Engineer: What is the target?

Analyst: It is a Nudix hydrolase domain-containing protein, possibly just one domain of it, and the binder is a 72-residue minibinder. The structures and binding effects discussed here may be plausible, but all are computed and none is measured.

Engineer: The target sequence is MQKIRAKAVCLFRNDGKILLAEGYDPIKDEHYVLPLGGGIEFGESSQAAAEREVQEEISAATSDFSLLGVSENIFSCNGKPGHEIVFVYEARFQDELLYQQDIIHGIETNGVPIVTRWFDIDLLRSGEINFYPHGIVDMI

The starting binder is SLLEELDDIFDGLFKALRKANRDKLNLIQKYAPPKEQEKKIEELAEMARYVVKQMEDLKDALEARIIELENQ

Folding the sequences together gives this model.
Amino acid sequence: MQKIRAKAVCLFRNDGKILLAEGYDPIKDEHYVLPLGGGIEFGESSQAAAEREVQEEISAATSDFSLLGVSENIFSCNGKPGHEIVFVYEARFQDELLYQQDIIHGIETNGVPIVTRWFDIDLLRSGEINFYPHGIVDMI
Amino acid sequence: SLLEELDDIFDGLFKALRKANRDKLNLIQKYAPPKEQEKKIEELAEMARYVVKQMEDLKDALEARIIELENQ
């Protein structure tokens, strides 16, 4: 059943860098990066979803949310159509020690461990890194 | 519907897997020697990817069978 999904993601800035999760697509043999976040649940605001997802993914409390924009993603993945509306937030970690860590480990919604790292914003803008969703690059 | 019930069952299974793997990650970070943590985390990730793929494949197969039977 095809449906439009609403998602919320969150960017964390650190001295010209942002925190992104690393992924690998074995079918395309491609490495990629994406912000923390996930689906908005029924009855949940997009800001609450961003906060909840970051807490669930890397066990980090957040504050100072600001909405940067909304990105529309219409795509095909594994022969199936996808349609997402993505609310893009910026926020801060309450634990300042997280800004000093090169790697922050987490678990995504399906239960797979993930690695997050700080990525240089200028490098992300260059297009040399597969940064998803594509519309976010104009908001960083 | 039967497809909705299947989704609910797998949602519960994925939540249980997430909790188990969260607990394992926490134990590695708390108790494993620092020099071994990255290797142990990668071993956990490899097993998690395998289990997730098996669960997704099973869910897809069951969905396809249900749809087939309902169209008969």

Where do they meet?

Analyst: Two binder helices lie against the target's strand and loop residues from His105 to Pro113. Helix 1 also reaches a neighbouring acidic patch, the target's Glu56 and Glu57.

Engineer: Call the best design so far the template, and make each step's swaps on it. What does R18Q do in binder helix 1?

Analyst: Arg18 forms a salt bridge with target Glu56 and packs against it, Thr109 and Gly111. The swap is predicted to be tolerated, with no real gain, so the template stays. Gln18 hydrogen-bonds to the backbone of target Ile107 and Glu108, which may offset the lost salt bridge.

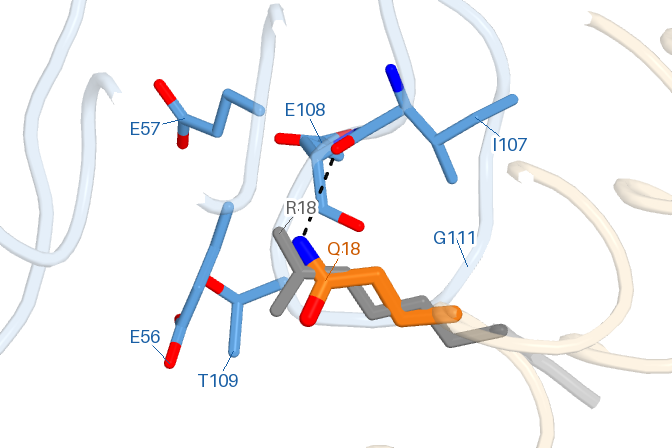
R18Q near target Glu56, Ile107, Glu108 and Thr109, with the old side chain gray, the new one orange and target residues blue. Throughout, dashed lines are the polar contacts of just the one model drawn; the text counts only contacts that most of the models share.

Engineer: What about A45L, in helix 2?

Analyst: Ala45 rests on target Pro113. The predicted effect is negative, and the binder no longer has a reliable placement. Leucine may be too large for a spot where a methyl group already reaches the target.

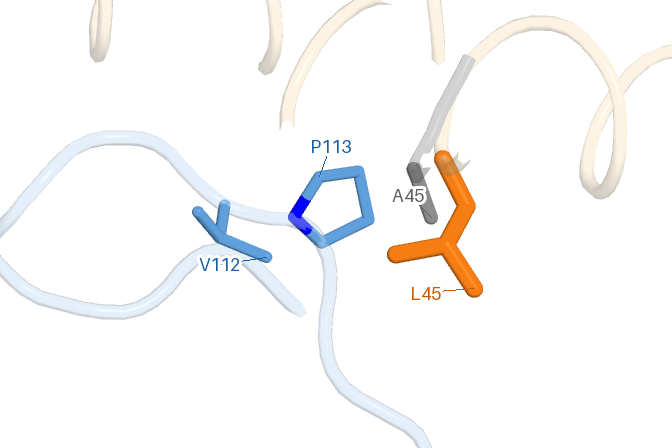
A45L beside target Val112 and Pro113.

Engineer: And E56Q, at the binder's own Glu56?

Analyst: This helix 2 residue only grazes target Asn110. The predicted effect is neutral, and the template is unchanged. Gln56 makes no lasting contact, so the charge at this edge position seems to matter little.

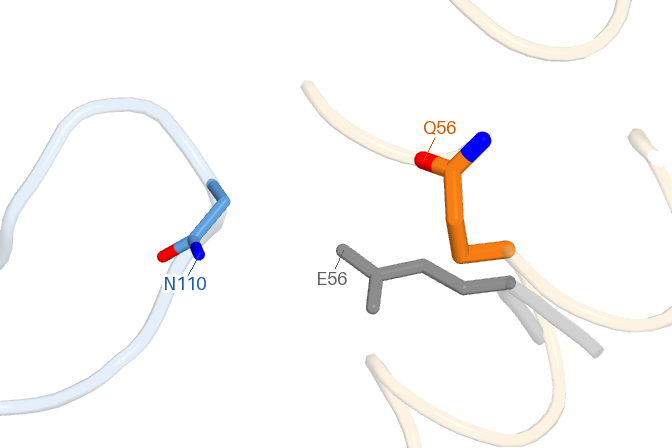
Binder swap E56Q with target Asn110.

Engineer: How does A48G fare?

Analyst: Ala48, in helix 2, packs against target Val112. Glycine is predicted to be damaging, leaving the binding position uncertain. It removes a nonpolar contact and makes a helix more flexible, and either could be responsible.

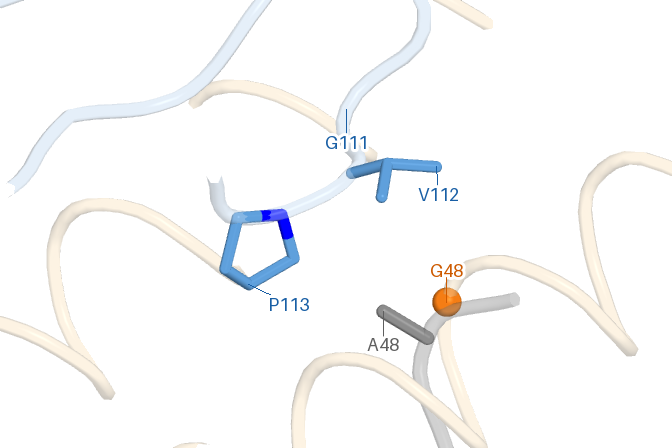
A48G beside target Gly111, Val112 and Pro113.

Engineer: What happens with L17H/L44N/E56N?

Analyst: The binder's Leu17 and Glu56 just brush target Asn110, while Leu44 lies on Pro113. Together the swaps are predicted to be damaging, and no dependable complex emerges. Replacing leucines with polar residues could weaken nonpolar packing, but the blame cannot be assigned to one swap.

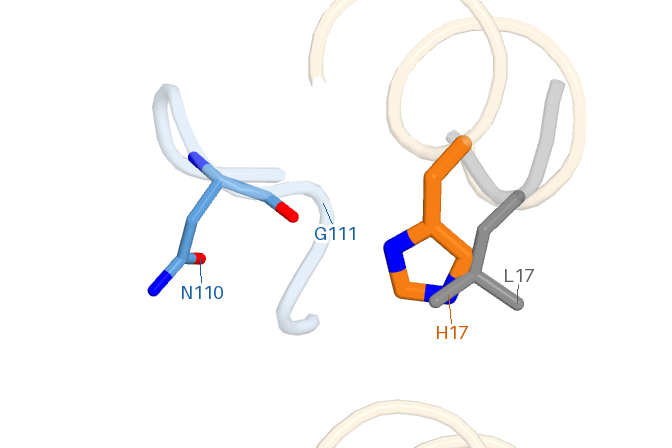
L17H with target Asn110 and Gly111.

Engineer: Back at position 45, what does A45V do?

Analyst: It replaces the alanine methyl that sits on target Pro113. The predicted effect is negative, with no trustworthy placement. Valine branches next to the backbone and suits helices less well than alanine. Since leucine also loses here, limited room is the likelier shared cause.

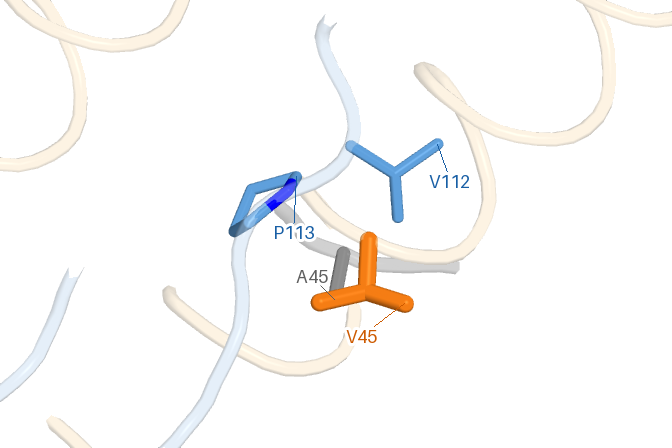
A45V next to target Val112 and Pro113.

Engineer: And R22W/A45Q/A48W?

Analyst: Arg22, in helix 1, hydrogen-bonds to target Ser59 and the backbone of Glu56 and Glu57, and packs on Ile107. The two alanines meet target Pro113 and Val112. The combination is predicted to be severely damaging, and the binder's position becomes unclear. Crowding at the alanine sites is plausible, though no swap is isolated.

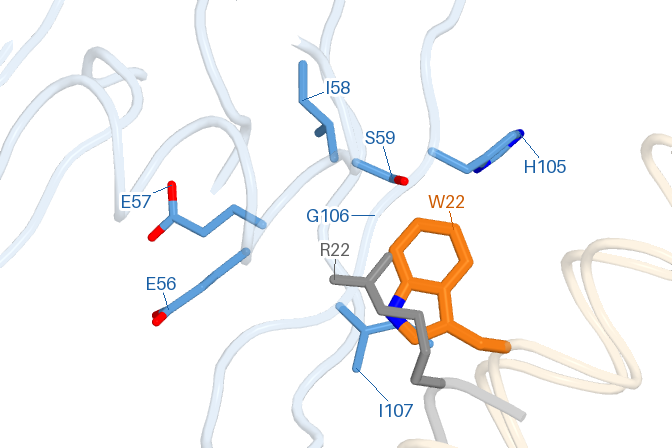
R22W among target Glu56 to Ser59 and His105 to Ile107.

Engineer: What does N21M do?

Analyst: Asn21, in helix 1, hydrogen-bonds to the backbone of target Gly111. Methionine is predicted to be damaging, and no convincing binding arrangement remains. Its side chain cannot replace the amide's hydrogen bond, which probably helps align the helix with the target loop.

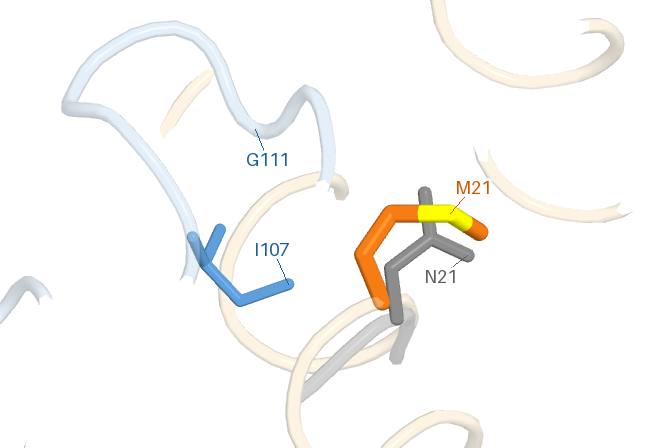
N21M near target Ile107 and Gly111.

Engineer: How about E38Y?

Analyst: Glu38, in helix 2, hydrogen-bonds to target His105. The predicted effect is negative, and the complex cannot be placed with confidence. Tyrosine can form hydrogen bonds too, but its bulky, neutral ring may fit poorly where a flexible acid sat.

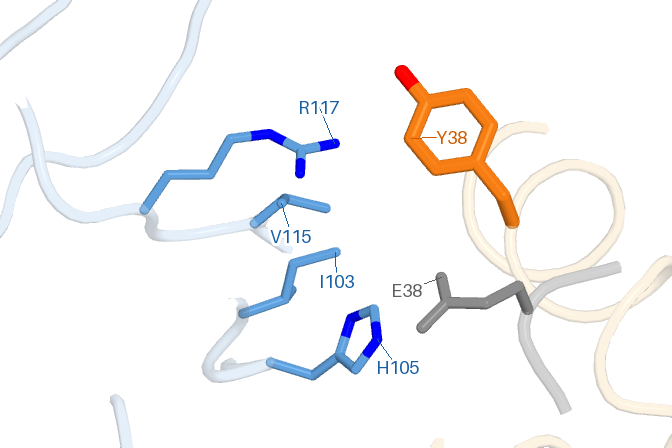
E38Y with target Ile103, His105, Val115 and Arg117.

Engineer: And L17F?

Analyst: Leu17, in helix 1, makes only a glancing contact with target Asn110. This swap is predicted to be advantageous, and it enters the template. Phe17 packs on target Gly111. Glycine has no side chain, so its exposed backbone may offer a good surface for a flat, nonpolar ring.

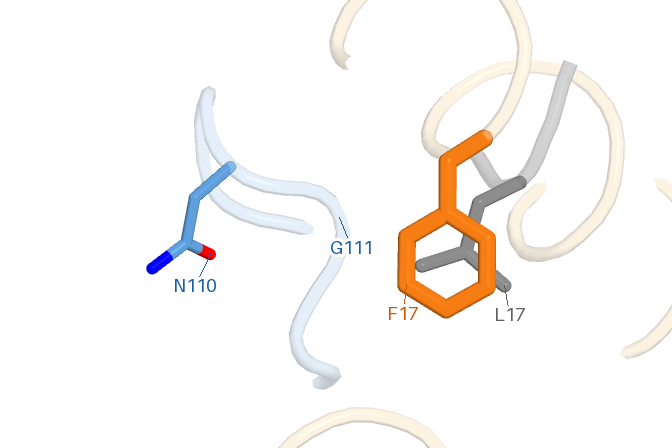
L17F beside target Asn110 and Gly111.

Engineer: From there, what does F17M do?

Analyst: Phe17 lies against target Gly111. The predicted effect is negative. Met17 only skims Asn110 and Gly111, and a new contact between binder Gln29 and target His105 does not compensate. With both leucine and methionine behind phenylalanine, being nonpolar seems insufficient without the ring's shape.

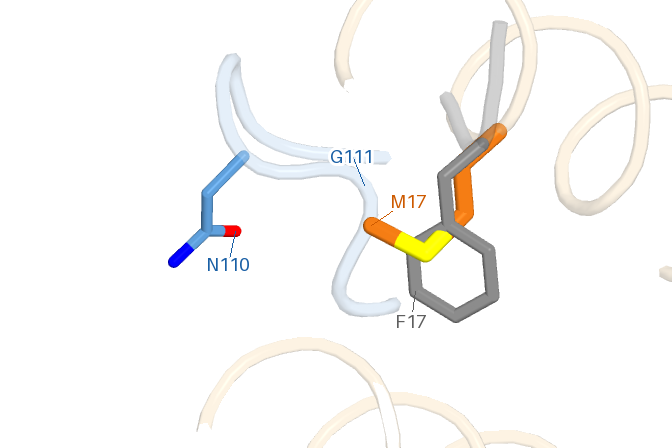
F17M beside target Asn110 and Gly111.

Engineer: What about R18E?

Analyst: In this template Arg18 forms salt bridges with target Glu53 and Glu56, and packs on Glu56, Thr109 and Gly111. The swap is predicted to be highly damaging. Glu18 touches target Ile107 and Gly111, but the salt bridges are gone. Neutral glutamine was tolerated earlier, so the likely problem is placing a negative charge near the target's glutamates.

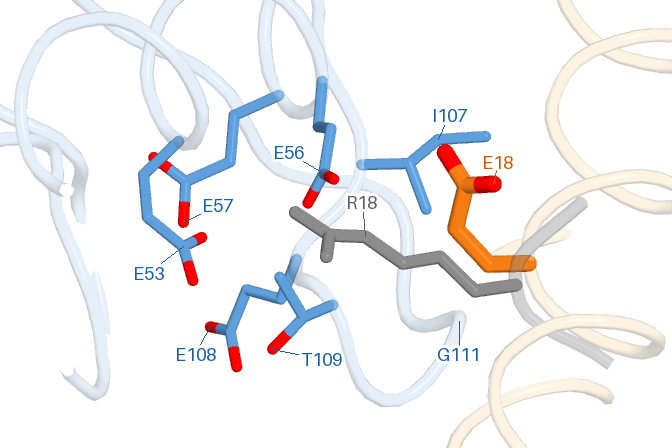
R18E among target Glu53, Glu56, Glu57, Ile107 and Gly111.

Engineer: How does L44R turn out?

Analyst: Leu44, in helix 2, covers target Pro113. The predicted effect is strongly negative. Arg44 hardly reaches the proline, while binder Arg18 stops packing on target Glu56 and gains a hydrogen bond to the Ile107 backbone. A long, charged side chain is probably a poor partner for proline's nonpolar ring.

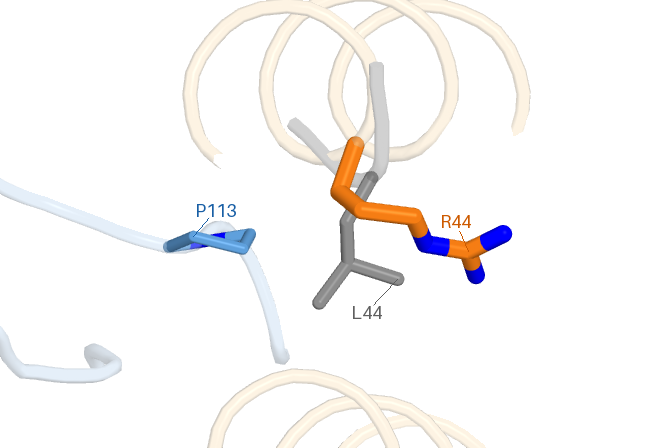
L44R with target Pro113.

Engineer: And R18N/R22A/L25F, all in helix 1?

Analyst: Arg18 pairs with target Glu53 and Glu56, Arg22 bonds to the Glu56 backbone and touches Ile107, and Leu25 packs along His105, Gly106 and Ile107. The set is predicted to be very damaging, with no credible placement. Shortening both arginines could cost contacts and the ring could crowd the strand, but this step cannot separate those effects.

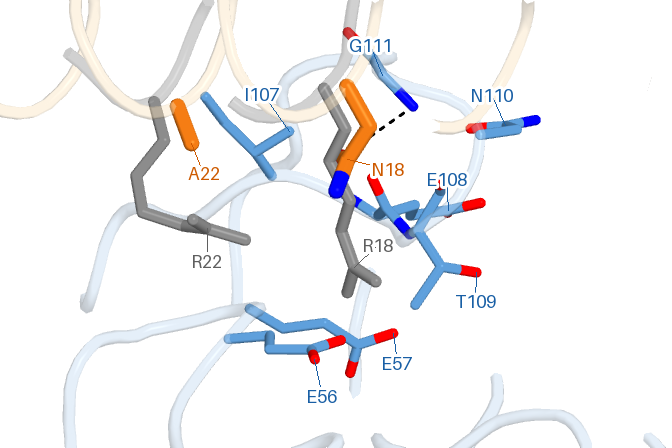
R18N and R22A near target Glu56, Glu57 and Ile107 to Gly111.

Engineer: What does L25F do alone?

Analyst: It changes only the leucine lying along target His105 to Ile107. The predicted effect is strongly negative, again without a reliable complex. Phenylalanine is probably too broad or rigid for this spot. It could account for the previous loss by itself, so that step says little about Asn18 or Ala22.

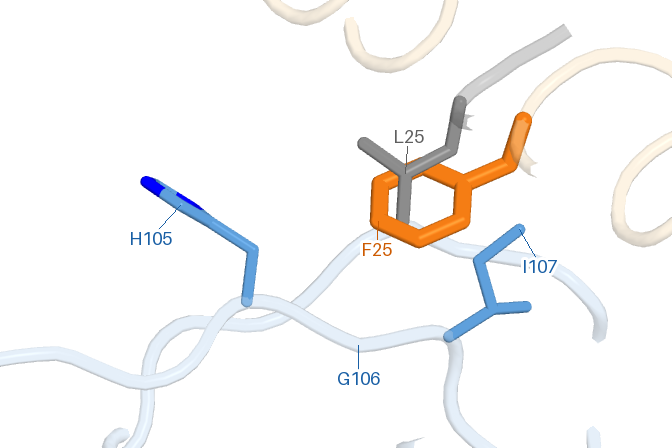
L25F against target His105, Gly106 and Ile107.

Engineer: What does R18Q do with Phe17 in the template?

Analyst: Arg18 still has its salt bridges to target Glu53 and Glu56. This time the swap is predicted to be advantageous, and it is carried forward. Gln18 hydrogen-bonds to the backbone of target Ile107 and Glu108, and packs on both and on Thr109. Binder Asn21 gains contact with Ile107, while Ala48 loses Val112.

Glutamine makes the same contacts as when it was merely tolerated, so they do not explain the difference. The neighbouring Phe17 may help it sit better, which suggests that a neutral swap is worth revisiting once its surroundings change.

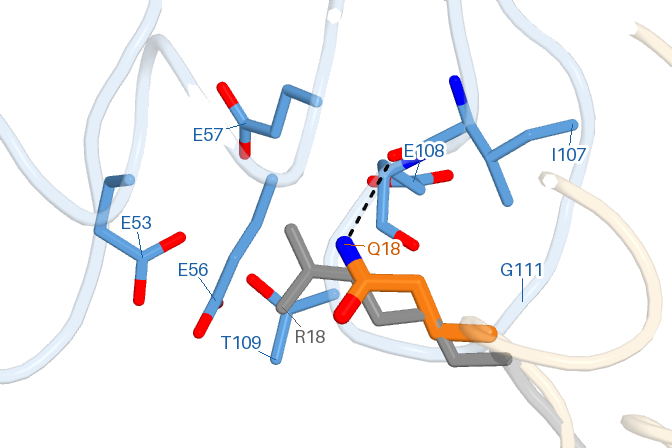
R18Q among target Glu53, Glu56, Ile107, Glu108 and Thr109.

Engineer: What about R22M/K35E/V52A?

Analyst: Arg22 packs on target Glu56 and hydrogen-bonds to its backbone. In helix 2, Lys35 has no stable target contact, and Val52 packs on Asn110 and Val112. The predicted effect is positive, and all three swaps join the template.

Met22 packs on target Glu57, Ile58, Gly106 and Ile107. Glu35 stays out of steady contact, and Ala52 only brushes valine's former partners. Binder Glu4 loses target Met1, and Gln18 loses Thr109. A flexible, nonpolar methionine settling against the isoleucines is an appealing explanation, but no swap can be credited separately.

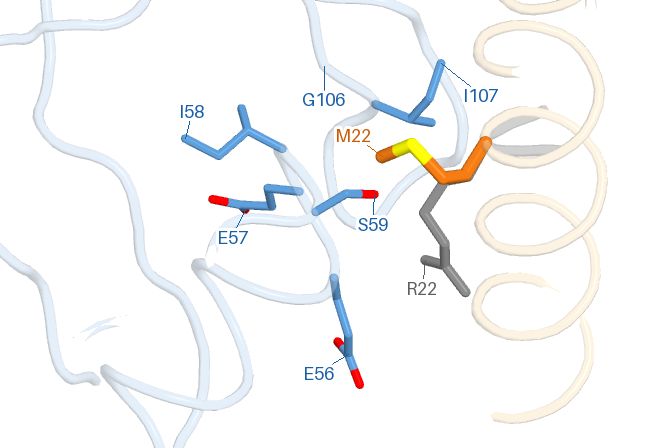
R22M with target Glu56 to Ser59, Gly106 and Ile107.

Engineer: And D7W/L25M/L44W?

Analyst: Asp7, in helix 1, forms a salt bridge with target Lys3. Leu25 lies along His105 to Ile107, and Leu44 on Pro113. These swaps are predicted to be heavily damaging. Trp7 trades the salt bridge for packing on target Met1, Met25 loses Ile107, and Trp44 touches both Ile107 and Pro113. Binder Lys15 and Lys59 are no longer close to like charges, yet that brings no rescue. The lost salt bridge or a poorer fit at the leucine sites may be responsible.

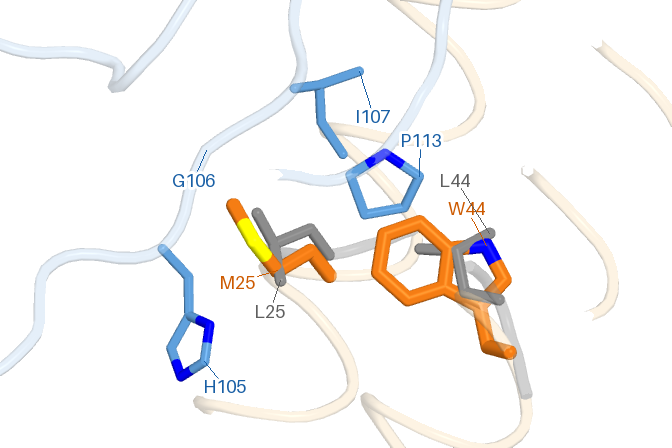
L25M and L44W with target His105, Gly106, Ile107 and Pro113.

Engineer: What does F17H do?

Analyst: Phe17 rests on target Gly111. The predicted effect is strongly negative. His17 still packs there, and binder Gln18 and Ala48 gain contacts with target Thr109 and Pro113, so the contacts alone do not explain the loss. Histidine's smaller, polar ring may be costlier to bury. Taken with leucine and methionine, this suggests the site prefers a side chain that is both aromatic and nonpolar.

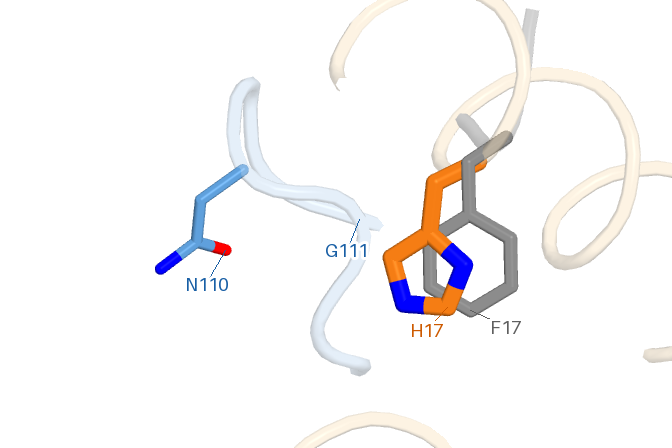
F17H beside target Asn110 and Gly111.

Engineer: Which design comes out best overall?

Analyst: It is the template carrying L17F/R18Q/R22M/K35E/V52A. It is predicted to be far better than the start, and its interface is modelled with confidence.

Its sequence is SLLEELDDIFDGLFKAFQKANMDKLNLIQKYAPPEEQEKKIEELAEMARYVAKQMEDLKDALEARIIELENQ

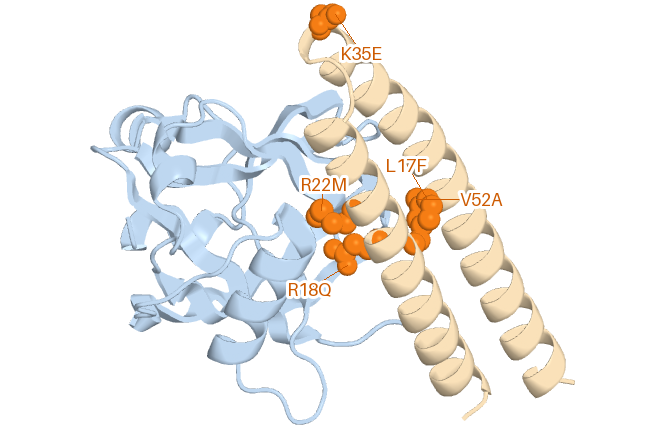
The whole final complex, with the target pale blue, the binder pale orange and the side chains that differ from the start as orange spheres.

Engineer: So what does this target want from a binder?

Analyst: The predictions favor a close fit along target His105 to Pro113. On binder helix 1, that means a nonpolar aromatic ring at 17 over Gly111, the amides of Gln18 and Asn21 bonding to target backbone, and leucine at 25 along the strand. Methionine at 22 suits the patch around target Ile58 and Ile107, though its support comes from a combined step.

On helix 2, they favor leucine at 44 and alanine at 45 against target Pro113, and alanine at 48 by Val112. Glutamate is preferred to tyrosine at 38, although its hydrogen bond is not among the final contacts. Binder Phe14, Ile41 and Arg49 also pack on the target, and Asp7, Lys15 and Asp60 form salt bridges with target Lys3, Glu41 and Lys80, but none of these is tested alone.

The predictions argue against an acid at binder position 18, methionine at 21, phenylalanine at 25, arginine at 44, added bulk at 45 and glycine at 48. At 17, leucine, methionine and especially histidine all fall short of phenylalanine.